Mutational analysis of an antibody Fv against an excisionase family protein

A binding site made mostly of loops poses a mixed chemical problem: exposed backbone and polar side chains need hydrogen-bond partners, while the hydrocarbon between them needs nonpolar cover. The target here, an excisionase family DNA-binding protein from Bacteria candidate phyla, presents such a site to an antibody Fv. All structures and binding outcomes below are predicted by a computational model, and none is measured.

Target sequence: MATAKPHKVLAAGDVAKLLGVSYQYIDKLAQEGKLPFQQTSSGRIFLEEDVMAFKRKRDQKAKRDPRIKLRRRAKQG

Starting Fv: VH: QVQLVQSGAEVRKPGASVKVSCKASGDTSSIYFISWVRQAPGQGLEWMGSILMTLGLPAYAQKFQGRVTITADESTSTAYMELSSLRSEDTAIYYCARYELTPRKMDSWGKGTLVTVSS VL: DIQMTQSPSTLSASIGDRVTITCRASEGVEKLVAWYQQKPGKAPKLLIYKASNLQSGAPSRFSGSGSGTDFTLTISSLQPDDFATYYCQQTFNGPGTFGGGTKLEIK

Modelled complex:
Amino acid sequence: MATAKPHKVLAAGDVAKLLGVSYQYIDKLAQEGKLPFQQTSSGRIFLEEDVMAFKRKRDQKAKRDPRIKLRRRAKQG
Amino acid sequence: QVQLVQSGAEVRKPGASVKVSCKASGDTSSIYFISWVRQAPGQGLEWMGSILMTLGLPAYAQKFQGRVTITADESTSTAYMELSSLRSEDTAIYYCARYELTPRKMDSWGKGTLVTVSS
Amino acid sequence: DIQMTQSPSTLSASIGDRVTITCRASEGVEKLVAWYQQKPGKAPKLLIYKASNLQSGAPSRFSGSGSGTDFTLTISSLQPDDFATYYCQQTFNGPGTFGGGTKLEIK
Repeated sequence: MATAKPHKVLAAGDVAKLLGVSYQYIDKLAQEGKLPFQQTSSGRIFLEEDVMAFKRKRDQKAKRDPRIKLRRRAKQG
Repeated sequence: QVQLVQSGAEVRKPGASVKVSCKASGDTSSIYFISWVRQAPGQGLEWMGSILMTLGLPAYAQKFQGRVTITADESTSTAYMELSSLRSEDTAIYYCARYELTPRKMDSWGKGTLVTVSS
Repeated sequence: DIQMTQSPSTLSASIGDRVTITCRASEGVEKLVAWYQQKPGKAPKLLIYKASNLQSGAPSRFSGSGSGTDFTLTISSLQPDDFATYYCQQTFNGPGTFGGGTKLEIK
């Protein structure tokens, strides 16, 4: 039997910290469809697994093409 | 595999309130919403509001803002919808449905609760 | 609230016909639209989620397409069991509002 962990729900601020980017950049990623989210009455929520999948793709792309710079560190909002 | 069990039919007079329950059984470990959708006789489906079960975070359709209250008891996997200031046009079948964030689908529906509002 | 405008409200068709029902969102909802079939006295049954994903157990003659604001449900060859009312729903926010429905009747 595989042990299942509960899904973790993150607000945009938590995502910004995890990715090392600005709050505004998370909004941009969401608007552009690059980071899946669910809209709620209190704003966007994100599944940690989706955020970590995005991070893995970003980090792997940077290794294959060193001209690709990581996004600047998130601004505190 | 998830079953949604709703409370039984209700009869109310105009001006009263009604509270309908929706209990989810089966695998409830995922992140999900319970949505409340009503259908008056001969009419279409009307979304009333939803609640994110793990956070107790509700959203309401603008038409029902101020008259509907949606709550959750996560320990029993039960959502509640309370509609106040009832009118005859609130006579409808009230459904609950479960929306899973992974894979973003609403395939589990309760059988509905008939609420009749009559003088 | 995001409005979902569904058309036509009633559609008459014959067995074997190709049928298309449309739904337009008042603002962009990405691909987060679902389609339901409902028969009298029963809860709605999910057919399509995320615009184009066929629900397990739904007949393969049903397909969906669209992104942003414009969405379609297609029945490739109408069968007797398909005479029902169909609804679209945005699952982007809330989720979420329904279209007004399309009653599919025998011609």

Residues are numbered sequentially along each chain, without an antibody numbering scheme. Initially, target Gln38 hydrogen-bonds with heavy Tyr99 and Arg104 and with the backbone of light Thr91 and Phe92, while heavy Ile31 and Leu101 rest against target Leu47. Each design is compared with the baseline, the best sequence so far.

1. With isoleucine in place of heavy Leu101, in CDR-H3, predicted binding is reduced. Leucine lies against target Gln38 and Leu47, whereas the mutant cannot be placed reliably on the target. Since the two side chains are isomers, the position of the branch probably matters.

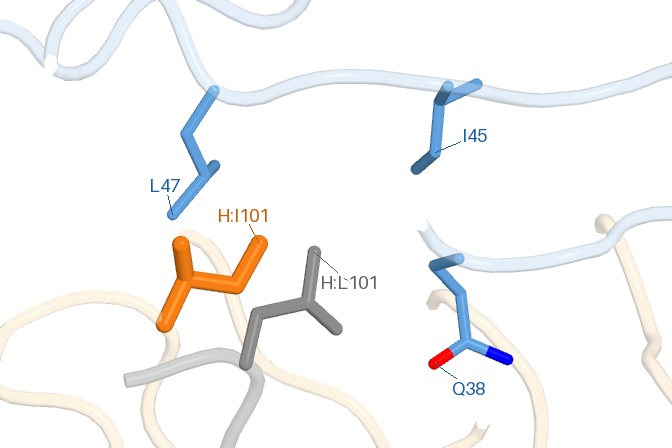
Isoleucine (orange) in place of heavy Leu101 (gray), with target Gln38, Ile45 and Leu47 (blue). Each close-up shows one of several predicted models, with close polar atoms joined by dashes; some don't hold up in repeat predictions, and the text doesn't count them.

2. Isoleucine in place of heavy Thr54, in CDR-H2, is predicted to boost binding. Threonine has no persistent contact, and isoleucine only grazes target Val9, while heavy Tyr99 loses its hydrogen bond to target Gln38. A nonpolar neighbor may suit the valine, although so light a contact is an incomplete explanation. This design becomes the baseline.

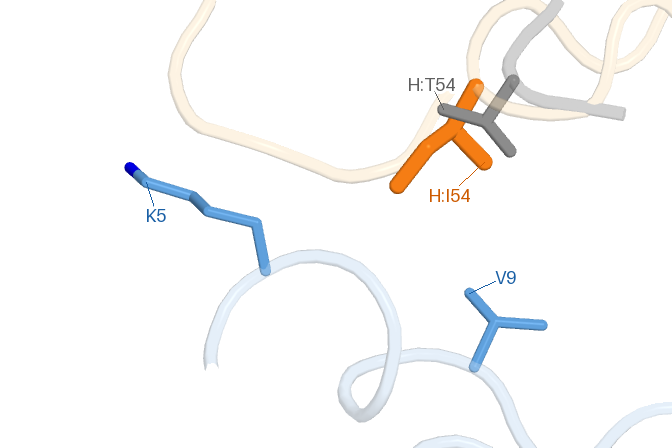
Isoleucine in place of heavy Thr54, with target Lys5 and Val9.

3. Leucine in place of heavy Ile31, in CDR-H1, is strongly disfavored by the calculation. Isoleucine sits against target Val9 and Leu47, but with leucine the model finds no dependable binding mode. This hydrophobic patch appears to select for shape as well as nonpolar character.

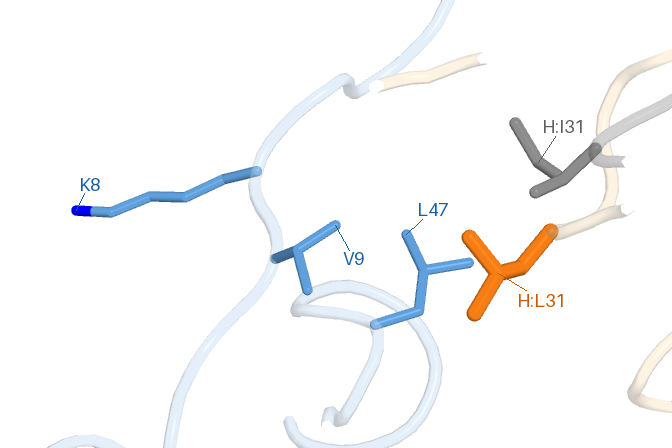
Leucine in place of heavy Ile31, with target Lys8, Val9 and Leu47.

4. Serine in place of light Gly94, in CDR-L3, is predicted to diminish binding. Glycine makes marginal contact with target Gln39, and the mutant's placement is uncertain. Glycine may permit a loop conformation that a side chain hinders, though the contacts do not establish this.

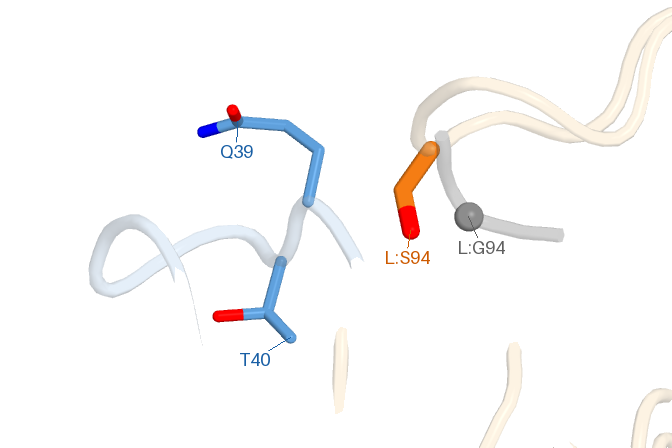
Serine in place of light Gly94, overlaid on the baseline pose, with target Gln39 and Thr40.

5. This design puts lysine in place of heavy Leu57, histidine in place of heavy Tyr99 and glutamine in place of heavy Leu101, and predicted binding is greatly reduced. In the baseline, Leu57 meets target Ser42, Tyr99 brushes target Gln38, and Leu101 covers target Gln38 and Leu47. No reliable complex emerges for the mutant. Making both leucines polar plausibly costs packing, but the three effects cannot be separated.

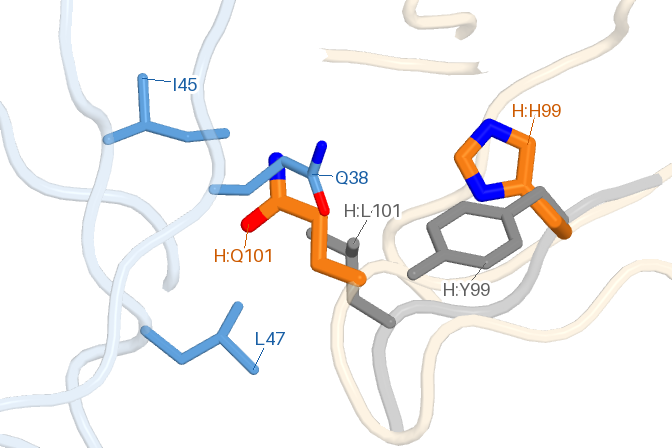
Glutamine in place of heavy Leu101 and histidine in place of heavy Tyr99, overlaid on the baseline pose, with target Gln38, Ile45 and Leu47.

6. With leucine in place of light Thr91, in CDR-L3, predicted binding is improved. The backbone hydrogen bond to target Gln38 persists, and heavy Tyr99 regains its bond to that residue. Leucine adds no target contact of its own, so it may act by settling the surrounding loops. It joins heavy Ile54 in the baseline.

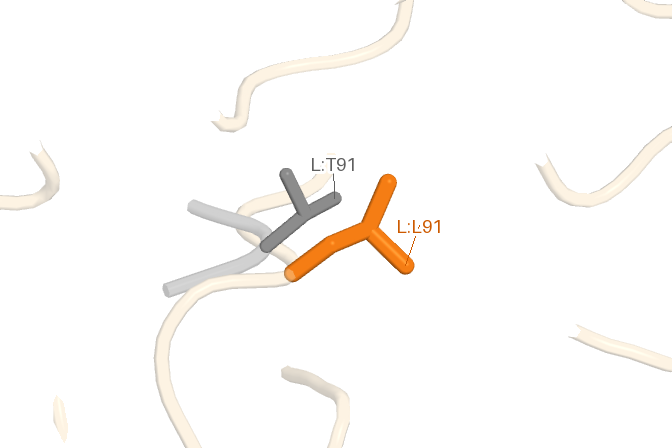
Leucine in place of light Thr91, with no target residue near enough to show.

7. Lysine in place of heavy Thr102, in CDR-H3, leaves predicted binding essentially unchanged. A hydrogen bond to target Glu49 gives way to salt bridges with target Glu49 and Asp50 and packing against target Leu47. Heavy Glu74 also pairs with target Lys5. The cost of desolvating charges and ordering a flexible side chain may offset these gains, and the baseline keeps threonine.

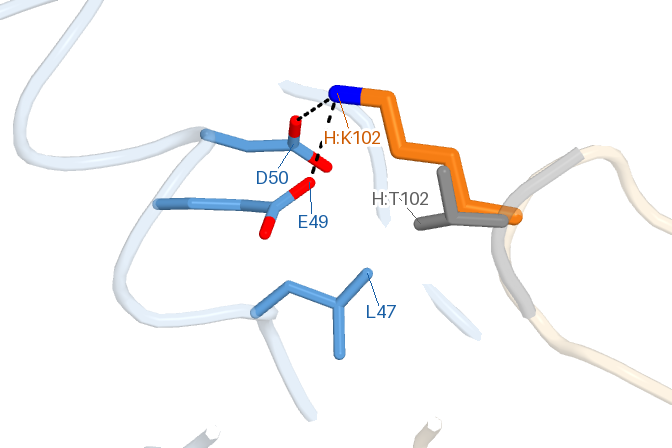
Lysine in place of heavy Thr102, with target Leu47, Glu49 and Asp50.

8. Serine in place of light Asn93, in CDR-L3, is disfavored by the calculation. Both small polar residues lie against target Gln39, while heavy Ile31 trades contact with target His7 for Lys8. These changes do not readily explain the loss.

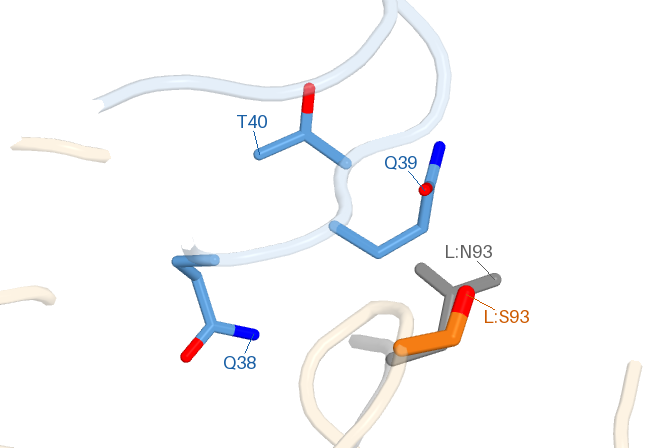
Serine in place of light Asn93, with target Gln38, Gln39 and Thr40.

9. Isoleucine in place of heavy Leu101, now on the updated baseline, again reduces predicted binding. This time the complex is interpretable: isoleucine keeps the contact with target Leu47 but loses that with Gln38, against which heavy Tyr99 now packs. Leucine, branching farther from the backbone, seems better shaped to span both target residues.

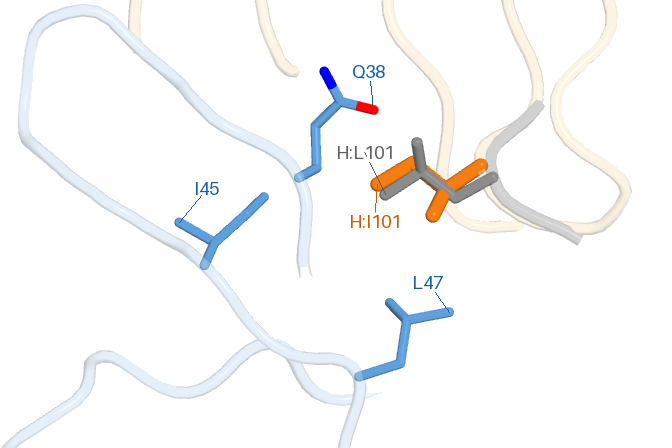
Isoleucine in place of heavy Leu101, with target Gln38, Ile45 and Leu47.

10. Lysine in place of heavy Thr102, arginine in place of heavy Pro103 and serine in place of light Asn93 are together predicted to boost binding. Lysine replaces the hydrogen bond to target Glu49 with a salt bridge and lies along target Leu47 and Glu49. Serine maintains contact with target Gln39, heavy Tyr99 loses its bond to target Gln38, and neither residue at heavy position 103 steadily engages the target. Alone, the lysine is neutral and the serine unfavorable, so replacing the rigid proline may let CDR-H3 adjust, but that mutation is not isolated. All three enter the baseline.

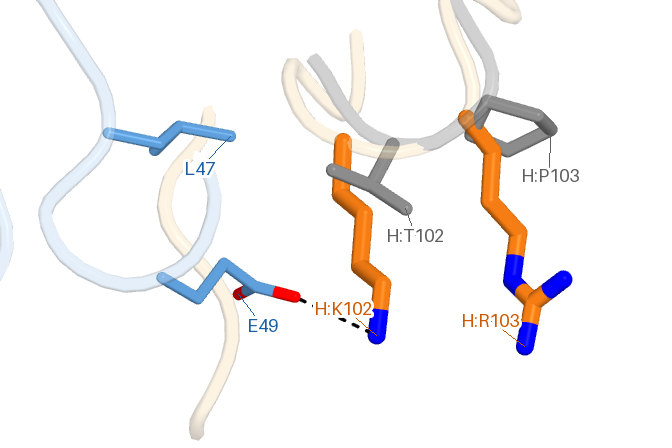
Lysine in place of heavy Thr102 and arginine in place of heavy Pro103, with target Leu47 and Glu49.

11. With proline in place of heavy Leu52, in CDR-H2, predicted binding is reduced. A faint contact with target Ile45 disappears, as does the packing of heavy Leu57 against target Ser42. New contacts from heavy Phe33 to target Thr40 and from heavy Tyr99 to target Gln38, including a hydrogen bond, do not compensate. Proline's constrained backbone may distort the loop.

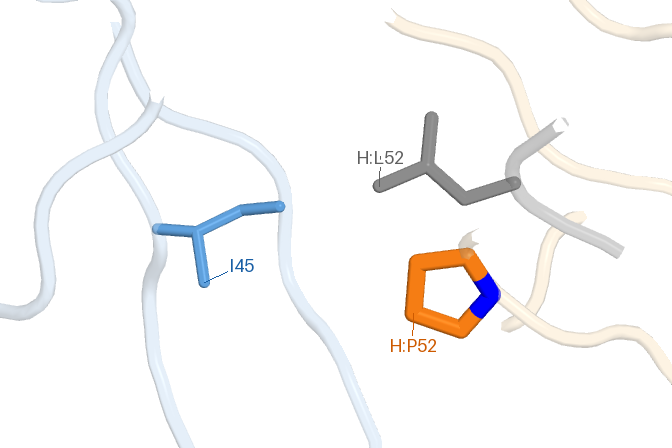
Proline in place of heavy Leu52, with target Ile45.

12. Phenylalanine in place of heavy Ser29, in CDR-H1, makes no appreciable difference to predicted binding. Serine skims target Lys8, and the much larger ring merely skims target His7. The position seems too peripheral to bury an aromatic group, and serine stays.

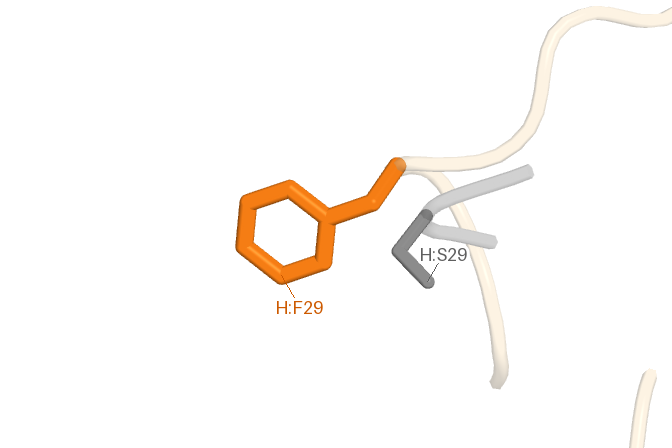
Phenylalanine in place of heavy Ser29, with no target residue near enough to show.

13. Leucine in place of heavy Ile31, phenylalanine in place of heavy Tyr99 and glutamine in place of light Glu30 are jointly disfavored by the calculation. Leucine keeps target Lys8 and Val9 but exchanges Leu47 for His7, and heavy Lys102 also loses target Leu47. Phenylalanine, like tyrosine, scarcely reaches target Gln38, while the CDR-L1 glutamine meets target Phe37 more fully than glutamate does. Uncovering Leu47 is a plausible cause, consistent with design 3, although the other mutations may contribute.

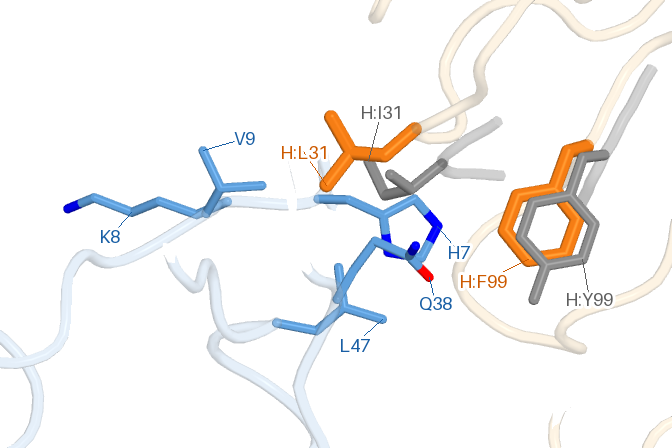
Leucine in place of heavy Ile31 and phenylalanine in place of heavy Tyr99, with target His7, Lys8, Val9, Gln38 and Leu47.

14. Tyrosine in place of heavy Leu101 is predicted to diminish binding. It preserves the contacts with target Gln38 and Leu47, adds packing against target Phe37 and hydrogen-bonds to that residue's backbone. The contacts alone therefore do not explain the loss. Taken with the isoleucine designs, it suggests a space best fitted by leucine.

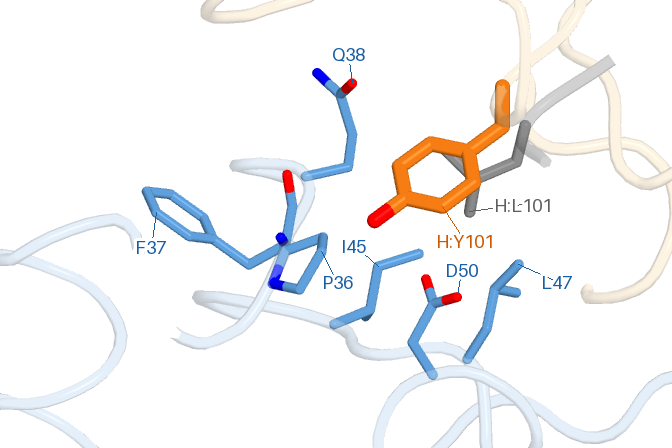
Tyrosine in place of heavy Leu101, with target Pro36, Phe37, Gln38, Ile45, Leu47 and Asp50.

15. With histidine in place of heavy Lys102, asparagine in place of light Leu91 and serine in place of light Phe92, predicted binding is sharply reduced. The salt bridge to target Glu49 becomes a hydrogen bond, and heavy positions 31 and 102 both lose target Leu47. Both light-chain backbone bonds to target Gln38 vanish, along with the aromatic packing against target Phe37, while heavy Leu57 gains contact with target Thr40. The bulky CDR-L3 side chains may hold their backbone in position, but no single mutation can be blamed.

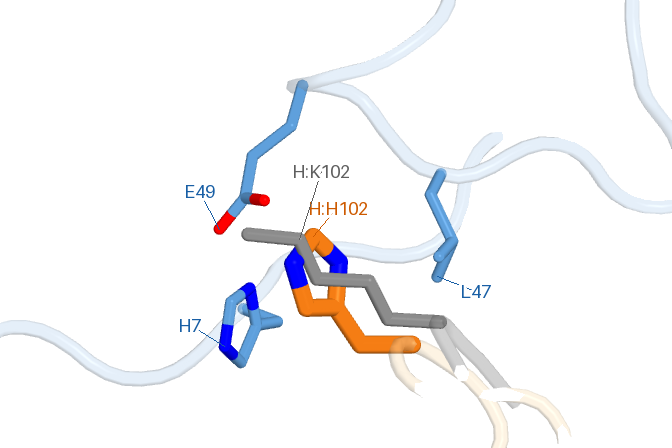
Histidine in place of heavy Lys102, with target His7, Leu47 and Glu49.

Design 10 is the best overall, with a confidently modelled interface and predicted binding greatly improved over the start. It carries heavy Ile54, Lys102 and Arg103, and light Leu91 and Ser93.

Final Fv: VH: QVQLVQSGAEVRKPGASVKVSCKASGDTSSIYFISWVRQAPGQGLEWMGSILMILGLPAYAQKFQGRVTITADESTSTAYMELSSLRSEDTAIYYCARYELKRRKMDSWGKGTLVTVSS VL: DIQMTQSPSTLSASIGDRVTITCRASEGVEKLVAWYQQKPGKAPKLLIYKASNLQSGAPSRFSGSGSGTDFTLTISSLQPDDFATYYCQQLFSGPGTFGGGTKLEIK

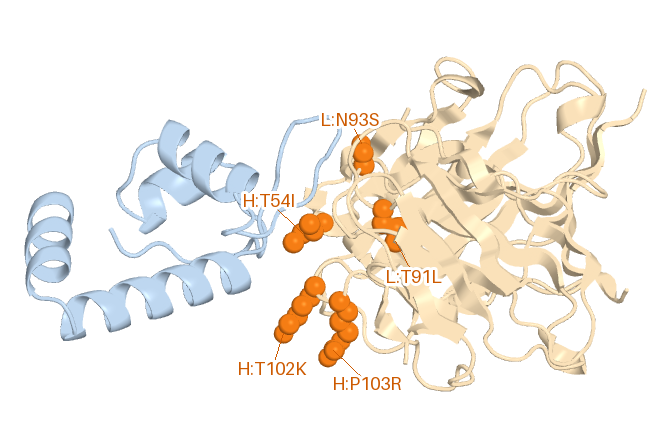
The final complex, with the target in pale blue, the binder in pale orange and side chains that differ from the start as orange spheres.

The predictions favor a binder that surrounds target Gln38 with hydrogen bonds and covers target Val9 and Leu47 with well-fitted aliphatic groups. The bonds come from heavy Arg104 and the backbone of light positions 91 and 92, and the cover from isoleucine at heavy 31 and leucine at heavy 101. Heavy Phe33 and light Phe92 add aromatic packing against target Gln38 and Phe37, respectively, while heavy Leu57 and Pro58 engage target Ser42 and Ser41. Hydrophobic residues are favored at heavy 54 and light 91 despite little direct side-chain contact. Lysine at heavy 102, facing target Glu49, shows a benefit only in combination with heavy Arg103 and light Ser93.

The calculation disfavors exchanging the isomers at heavy 31 or 101, tyrosine at heavy 101, proline at heavy 52, serine at light 94, and combinations that make the interface's hydrophobic residues polar. At this site, predicted binding appears to depend more on side-chain shape and loop geometry than on added contacts.